# Designing an antibody Fv against a glutaredoxin domain protein

The target is a glutaredoxin domain-containing protein from Gammaproteobacteria. Its site spans helices and loops, mixing aromatic side chains with charges of both signs.

Target sequence: MPLKALALLLFSLVIADYFHLLEPRLTPNNKSVILYSTSWCRYCEQARDFFTRQNIHFIEKDIERDPIARQEYEQYHGQGVPLIVINDTLMQGFQARRFQQLYEK

Starting Fv: VH: QVQLVQSGAEVKKPGASVKVSCRASGYTYTYGVSSWVRQAPGQGLEWMGWISLSLGFTDYSQKLQGRVTMTTDTSTNTVYMELRTLQSDDTAVYYCARSDSDDDTASSDEAMTVWGQGTTVTVSS VL: DVVMTQSPLSLPVTLGQPASISCRSSQSLVFFGGSTFLNWFQQGPGQSPRRLIYKASNRASGVPDRFSGSGSGTDFTLKISRVEAEDVGVYYCMQSLGYPDTFGGGTKVEIK

In silico complex, binder last:
Amino acid sequence: MPLKALALLLFSLVIADYFHLLEPRLTPNNKSVILYSTSWCRYCEQARDFFTRQNIHFIEKDIERDPIARQEYEQYHGQGVPLIVINDTLMQGFQARRFQQLYEK
Amino acid sequence: QVQLVQSGAEVKKPGASVKVSCRASGYTYTYGVSSWVRQAPGQGLEWMGWISLSLGFTDYSQKLQGRVTMTTDTSTNTVYMELRTLQSDDTAVYYCARSDSDDDTASSDEAMTVWGQGTTVTVSS
Amino acid sequence: DVVMTQSPLSLPVTLGQPASISCRSSQSLVFFGGSTFLNWFQQGPGQSPRRLIYKASNRASGVPDRFSGSGSGTDFTLKISRVEAEDVGVYYCMQSLGYPDTFGGGTKVEIK
């Protein structure tokens, strides 16, 4: 790749990251990730897609269809979907950069 | 095949409330959401919010927060939208919408694939 | 809130000819390198809205292949390759990246 083309590519990537156009890059680790979700939840879909693309292992528990998952969710005092549990840390809703902070801590 | 049938047209005075029903037929729904969208005369579409059918979770537009309440009656497959403290600019056709299936693989993209026929609410002095 | 801007507001077309509708969002509708959360709806005269396109380019079930969506980021286009009489009505784009869902102002398609 010529040097000018590489420089333009790197500049474009910096601009895209600044405007939140690029997905955060995570290194998978041994933390437990549980996604309490429903099938219709658009932020759950975003979390699911993000975890899959980042190769983050997670357990998904549908609180609408699985009574045990609903009981667990209630014990965590969940408010809406998704509720994400990273080891023992709760994340209400899904924000990719907030997840990155909690996951990489 | 799912059909959504809404309650009939209503004429209200300012300060009153209206409660619009939306009944699903042809399929018994356990899961999913019902969305509400309104359209003032000669205007575009305005999202009002949604309610989950089995969990009762809601999310209302900030503009309508405090004036709108959505409820469900699962025994009749009916969702209700109540708008309180009506003003003349609440005159609109009110639509309910939802997924056309109770499919385990359904995504949020399918939430507005079936629409009710609309309910005209006229607020006049 | 994400502002959706459509153009033109009115689009007179000749039967059998192509039509093109533009939609612009005030911020990117791409979720971190993933899907694009842009929808297109059609509303015929006196009718309820009907979804045509989801995720910018996917046709909803039962939508004829003369309808196509394209675009990424903030600029989107709905195309009708050959306009038919039943295509008259108002077309709306809508973002579904995050709540509140917001619609464009609409584009009225009518036969010349």

Numbering is sequential along each chain. Binder residues are marked VH or VL, and all others belong to the target. At the start, VH surrounds Trp40 and the Ile63–Arg65 loop, VL covers Tyr43, Gln46 and the His20–Pro24 loop, and both reach Arg42 and Glu45.

Nothing here was measured: structures and outcomes alike are computed predictions.

## Around Glu45 and Trp40

What's the likely effect of VL p.Lys55Asn?

Likely a loss in binding. In CDR-L2, VL Lys55 forms a salt bridge with Glu45, which the shorter, neutral asparagine cannot reproduce. That may explain the loss, though the variant cannot be placed reliably on the target. The lysine stays.

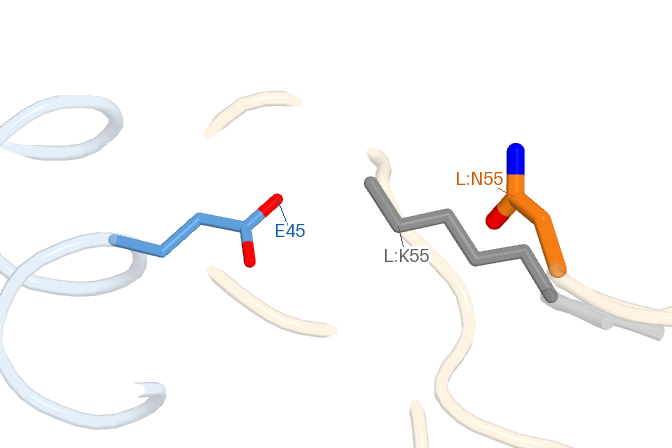
VL p.Lys55Asn near Glu45, laid onto the earlier pose, with the old side chain gray, the new one orange and the target blue. The close-ups each come from a single predicted structure, whose polar contacts are dashed; the text follows the consensus of the predictions, so the two can differ.

Does VH p.Ser107Asn + VL p.Phe32Ile + VL p.Phe37Leu improve binding, or is it a liability?

It's a predicted liability, so the starting design stands. VL Phe32 lies against His20, Leu22, Glu23, Pro24 and Ala96, while the other two residues only graze the target. Isoleucine may cover that broad patch less well than a ring, but with three edits and an uncertain structure, blame cannot be assigned.

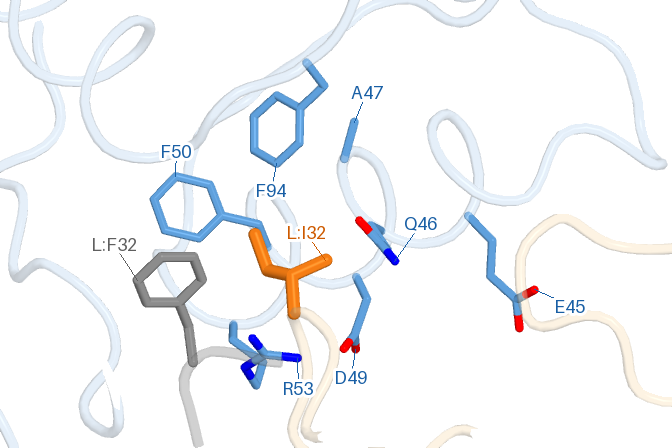
VL p.Phe32Ile laid onto the earlier pose, with Gln46, Asp49, Phe50, Arg53 and Phe94.

Does VH p.Val33Pro + VH p.Ala106Leu lose or gain affinity relative to the best design so far?

It gains a great deal of predicted affinity, and both edits are carried forward. In CDR-H3, VH Ala106 only brushes Ser39 and Trp40, whereas leucine rests on Trp40 and hydrogen-bonds to Ser39 through its backbone. In CDR-H1, VH Pro33 keeps valine's contact with Trp40. Better burial of the indole and a stiffer loop could both contribute. Elsewhere, backbone hydrogen bonds form from VH Asp102 to Arg65 and from VH Ser108 to Glu45. The VL Lys55 salt bridge disappears, so it seems dispensable in this setting.

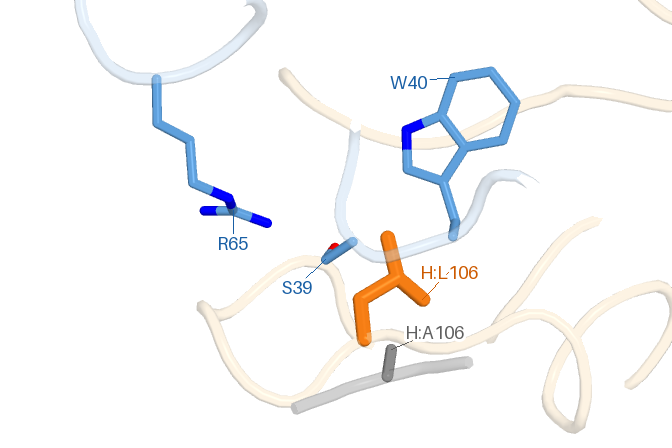
VH p.Ala106Leu with Ser39, Trp40 and Arg65.

## The Ile63–Arg65 loop and the VL contacts

What's the likely effect of VH p.Leu55Tyr + VH p.Asp102Glu + VL p.Gly98Ser?

Likely a large loss in binding, and none is kept. Beforehand, VH Leu55 sits against Ile63 and Glu64, the VH Asp102 backbone bonds to Arg65, and VL Gly98 skims Arg42 and Tyr43. Every replacement is larger, so crowding is plausible, but there is no dependable structure to confirm it.

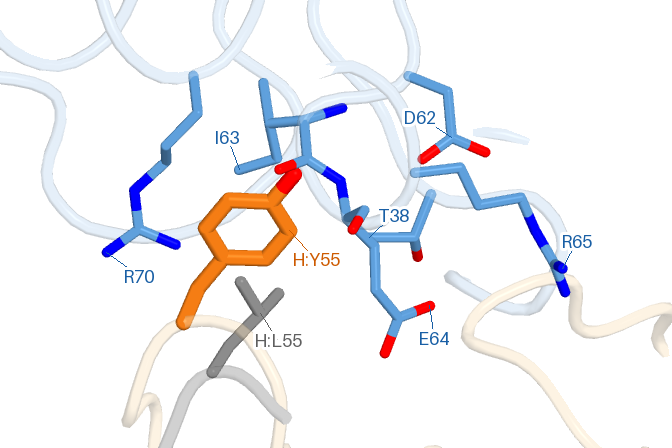
VH p.Leu55Tyr laid onto the earlier pose, with Ile63, Glu64, Arg65 and Arg70.

Does VH p.Tyr31Arg improve binding, or is it a liability?

Neither; it's predicted to be about neutral, and tyrosine stays. Arginine lies along Glu64 and Arg65 as the ring does, but brings positive charge near Arg65. The backbone bonds from VH Asp102 and VH Ser108 go, while the VL Lys55 salt bridge returns. These changes may roughly cancel.

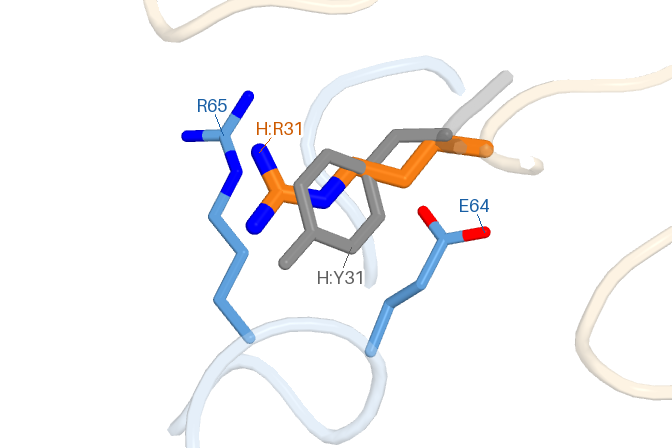
VH p.Tyr31Arg with Glu64 and Arg65.

Could you tell whether VH p.Gly32Leu + VL p.Leu97Ile loses or gains affinity?

It is predicted to lose heavily and is dropped. Both original residues hydrogen-bond through their backbones, VH Gly32 to Glu64 and VL Leu97 to Gln46. Giving glycine a side chain, or moving a branch closer to the backbone, could distort these loops, although the variant's contacts are unresolved.

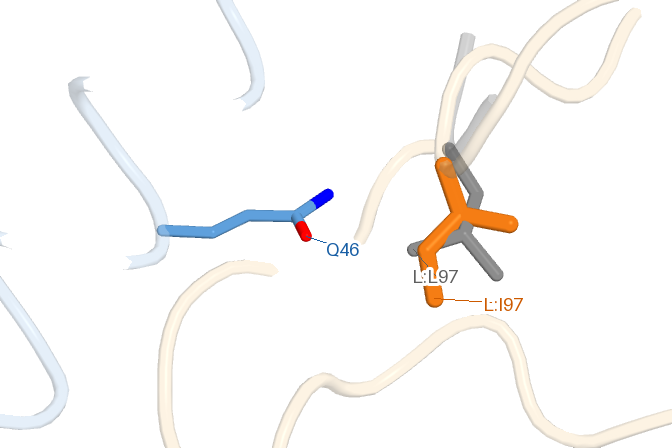
VL p.Leu97Ile with Gln46.

What's the likely effect of VH p.Asp103Gly + VL p.Phe31Ser + VL p.Gly33Ser?

Likely a loss in binding, so the edits are set aside. VL Phe31 presses against Gln46 and Phe94, whereas serine there merely grazes His20. VL Ser33 picks up Asp49, and neighbouring VL Phe32 trades Leu22 and Ala96 for Arg53. VH Gly103 preserves aspartate's backbone bond to Arg65, so disturbed CDR-L1 packing seems the likelier cause.

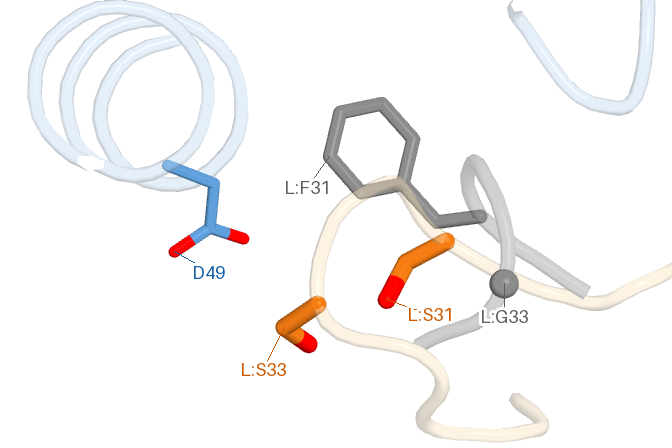
VL p.Phe31Ser + VL p.Gly33Ser with Asp49, the old binder laid onto the new pose.

Does VH p.Gly32Phe + VL p.Tyr99Asp improve binding, or is it a liability?

It's a severe predicted liability and is not kept. VL Tyr99 stacks against Arg42 and Tyr43, with a backbone bond to the latter, and a small, charged aspartate offers much less surface. VH Gly32, bonded to Glu64, again acquires bulk. Either edit could be responsible, and no trustworthy arrangement emerges.

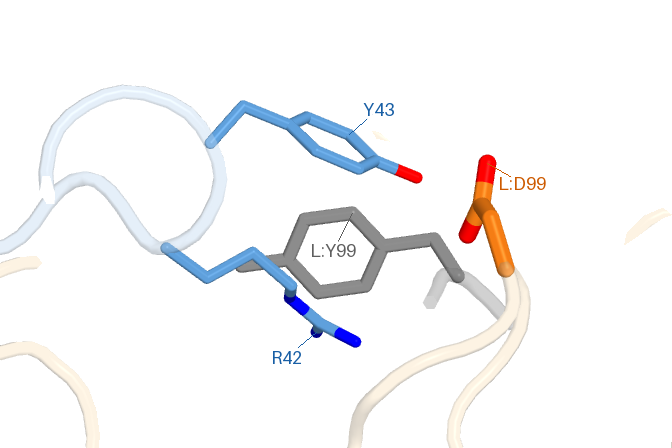
VL p.Tyr99Asp with Arg42 and Tyr43.

## From Ser39 to Gln46

Does VH p.Ser52Gly + VH p.Asp102Gly + VH p.Ser107His lose or gain affinity?

It loses predicted affinity and is discarded. VH Gly52 gives up most of serine's contact with Trp40, VH Gly102 lacks the backbone bond to Arg65, and VH His107 stays as peripheral as serine. VH Gly32 also loses its bond to Glu64. Two new glycines may loosen the loops more than new contacts with Arg70 and Glu45 can offset.

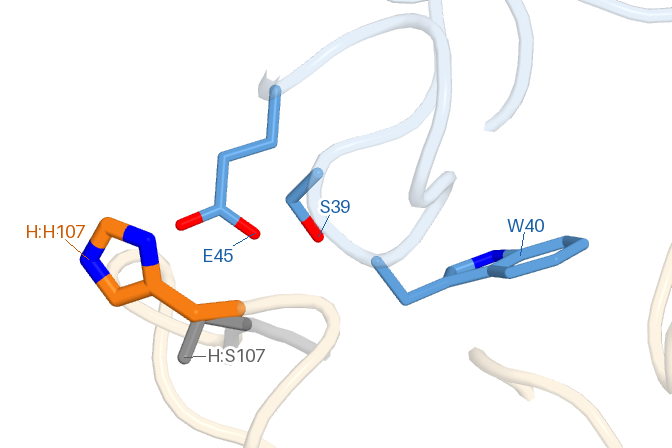
VH p.Ser107His with Ser39, Trp40 and Glu45.

What's the likely effect of VL p.Phe37Leu alone?

Likely a loss in binding, so leucine is rejected. VL Phe37 touches Gln46 only lightly, and leucine makes no lasting contact. Yet VH Ser108 also comes away from Arg42, and VL Phe32 from His20, suggesting that the ring supports the surrounding interface.

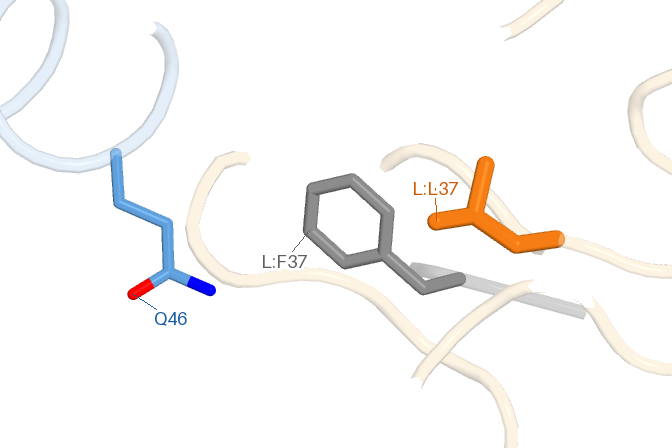
VL p.Phe37Leu with Gln46.

Does VL p.Asp101Met improve binding, or is it a liability?

It's a major predicted liability, and aspartate stays. In CDR-L3, VL Asp101 forms a salt bridge with Arg42, whose charge methionine cannot balance. The variant has no well-defined placement, but this single edit suggests that the charge pair anchors the interface.

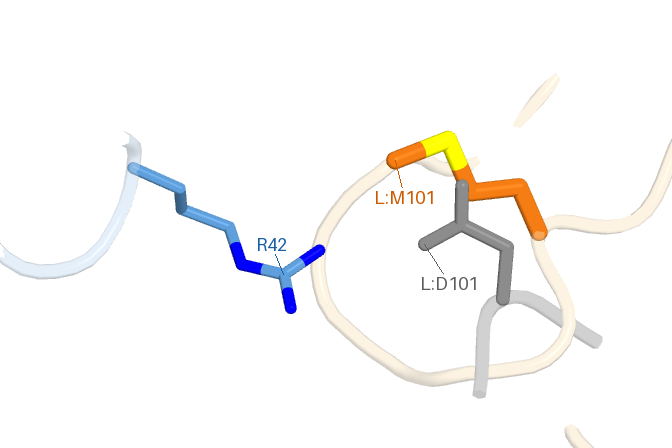
VL p.Asp101Met with Arg42.

Could you tell whether VH p.Ser54Leu + VH p.Ser108Asp + VL p.Tyr99Phe loses or gains affinity?

Predicted affinity falls sharply, and none is retained. Each edit removes a hydroxyl: VH Ser54 hydrogen-bonds to Glu64, VH Ser108 does so to Glu45, and VL Tyr99 lies against Arg42 and Tyr43. Leucine's side chain cannot hydrogen-bond, and aspartate may repel Glu45, but the modelled complex is too uncertain to separate these effects.

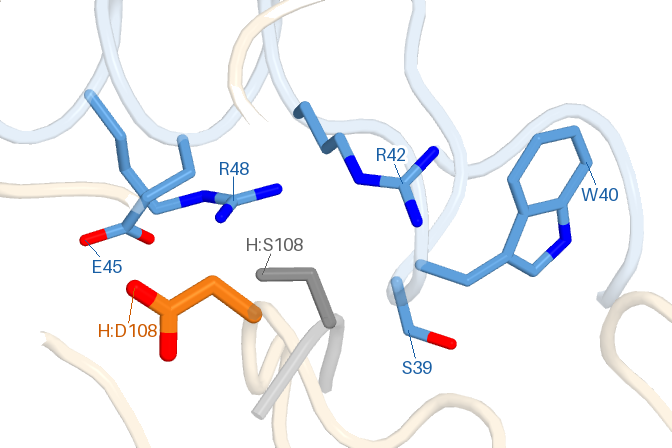
VH p.Ser108Asp with Trp40, Arg42, Glu45 and Arg48.

## The His20–Pro24 loop, Glu45 and Trp40

What's the likely effect of VH p.Ser101Gly + VH p.Ser108Thr + VL p.Phe32Tyr?

Likely a gain in binding, and all three are carried forward. VH Thr108 keeps serine's Arg42 contact and side-chain bond to Glu45 and, with an extra methyl group, also nestles against Trp40 and Glu45. VL Tyr32 retains the ring's contacts and adds backbone bonds to His20 and Arg53. VH position 101 has no stable contact either way. The VL Lys55 salt bridge returns, though backbone bonds to Glu45 and Arg65 go and VH Asp109 nears the like-charged Glu45. A closer fit may explain the gain, but no edit earns sole credit.

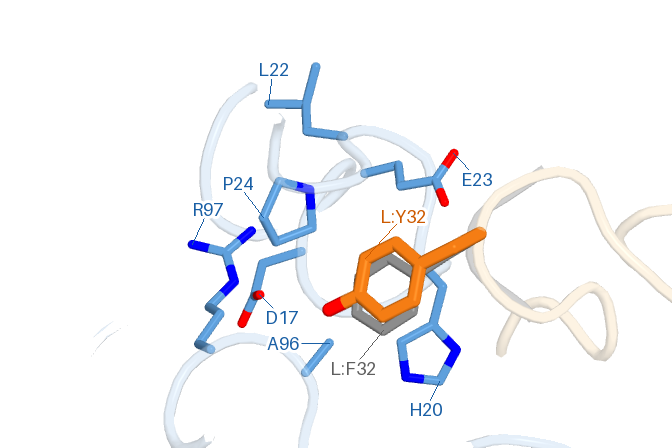
VL p.Phe32Tyr with His20, Leu22, Glu23, Pro24 and Ala96.

Does VH p.Thr108Tyr + VL p.Tyr32Trp improve binding, or is it a liability?

It's a large predicted liability, so both are dropped. VH Tyr108 gains a backbone bond to Trp40 but abandons Glu45. VL Trp32 reaches Arg97 but lets go of His20, and VL Gln27 leaves Phe19. The bigger side chains apparently exchange useful contacts for poorer ones.

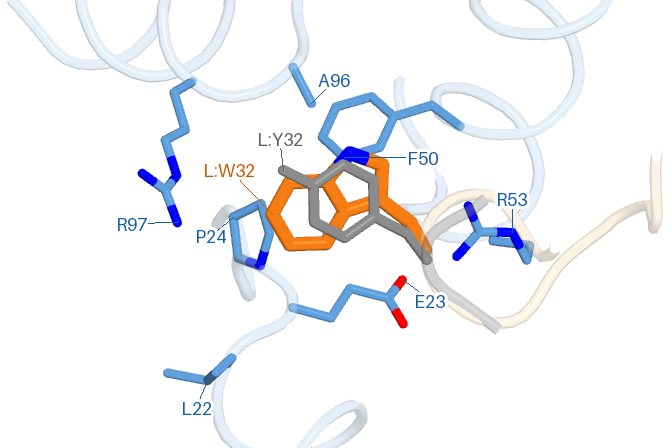
VL p.Tyr32Trp with Leu22, Glu23, Pro24, Arg53, Ala96 and Arg97.

Does VL p.Phe37Tyr lose or gain affinity relative to the best design so far?

It gains predicted affinity and is kept. Where phenylalanine only brushes Glu45 and Gln46, tyrosine hydrogen-bonds to Glu45 and settles against Gln46. Together with the leucine result, this suggests that the ring provides support and positions a hydroxyl within reach of the carboxylate.

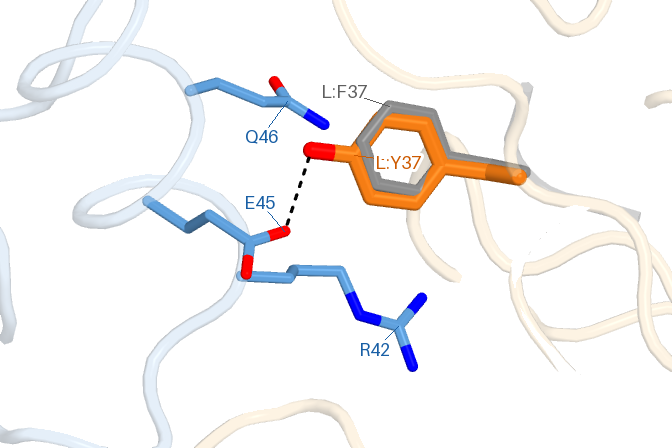
VL p.Phe37Tyr with Arg42, Glu45 and Gln46.

What's the likely effect of VH p.Tyr31Leu + VH p.Ser52Arg?

Likely a large loss in binding, and neither is adopted. VH Arg52 gains hydrogen bonds to Thr38 and the Ser39 backbone, plus a salt bridge with Glu64. However, this position and VH Trp50 both lose Trp40, VH Leu106 loses its bond to Ser39, and VH Leu31 keeps Glu64 but not Arg65. The new polar contacts seem unable to repay the lost packing.

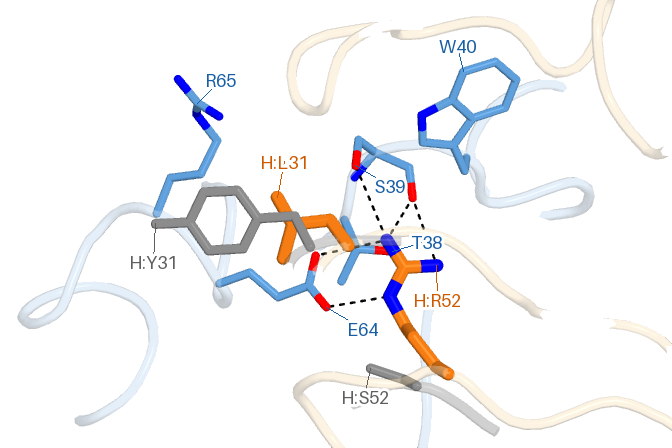
VH p.Tyr31Leu + VH p.Ser52Arg with Thr38, Ser39, Trp40, Glu64 and Arg65.

## The whole interface

The best design overall carries VH p.Val33Pro + VH p.Ser101Gly + VH p.Ala106Leu + VH p.Ser108Thr + VL p.Phe32Tyr + VL p.Phe37Tyr. It is predicted to bind far better than the start, with a confidently modelled interface.

Final Fv: VH: QVQLVQSGAEVKKPGASVKVSCRASGYTYTYGPSSWVRQAPGQGLEWMGWISLSLGFTDYSQKLQGRVTMTTDTSTNTVYMELRTLQSDDTAVYYCARSDGDDDTLSTDEAMTVWGQGTTVTVSS VL: DVVMTQSPLSLPVTLGQPASISCRSSQSLVFYGGSTYLNWFQQGPGQSPRRLIYKASNRASGVPDRFSGSGSGTDFTLKISRVEAEDVGVYYCMQSLGYPDTFGGGTKVEIK

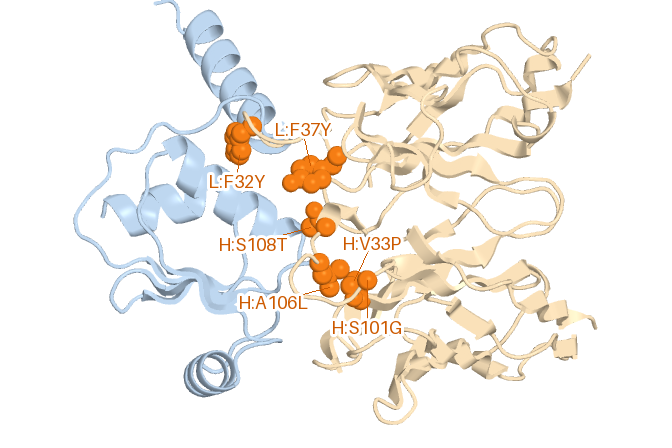
The final complex, with the target pale blue, the binder pale orange and side chains that differ from the start as orange spheres.

Around Trp40, the predictions favor close packing from VH Trp50 and a small VH Ser52, along with the nonpolar pair VH Pro33 and VH Leu106. Arg42 appears to want an acid at VL 101, with VL Tyr99 alongside. Glu45 suits hydroxyls at VL 37 and VH 108 and a lysine at VL 55. Rings at VL 31 and VL 32 cover Phe94 and the His20–Pro24 loop, while small VH Gly32 and VH Ser54 hydrogen-bond to Glu64.

The predictions argue against neutralizing VL Asp101 or VL Lys55, or removing the CDR-L1 rings. On the evidence of combined edits, they also disfavor bulk at VH 32, VH 52 and VH 108, and new polar contacts won at the expense of packing around Trp40.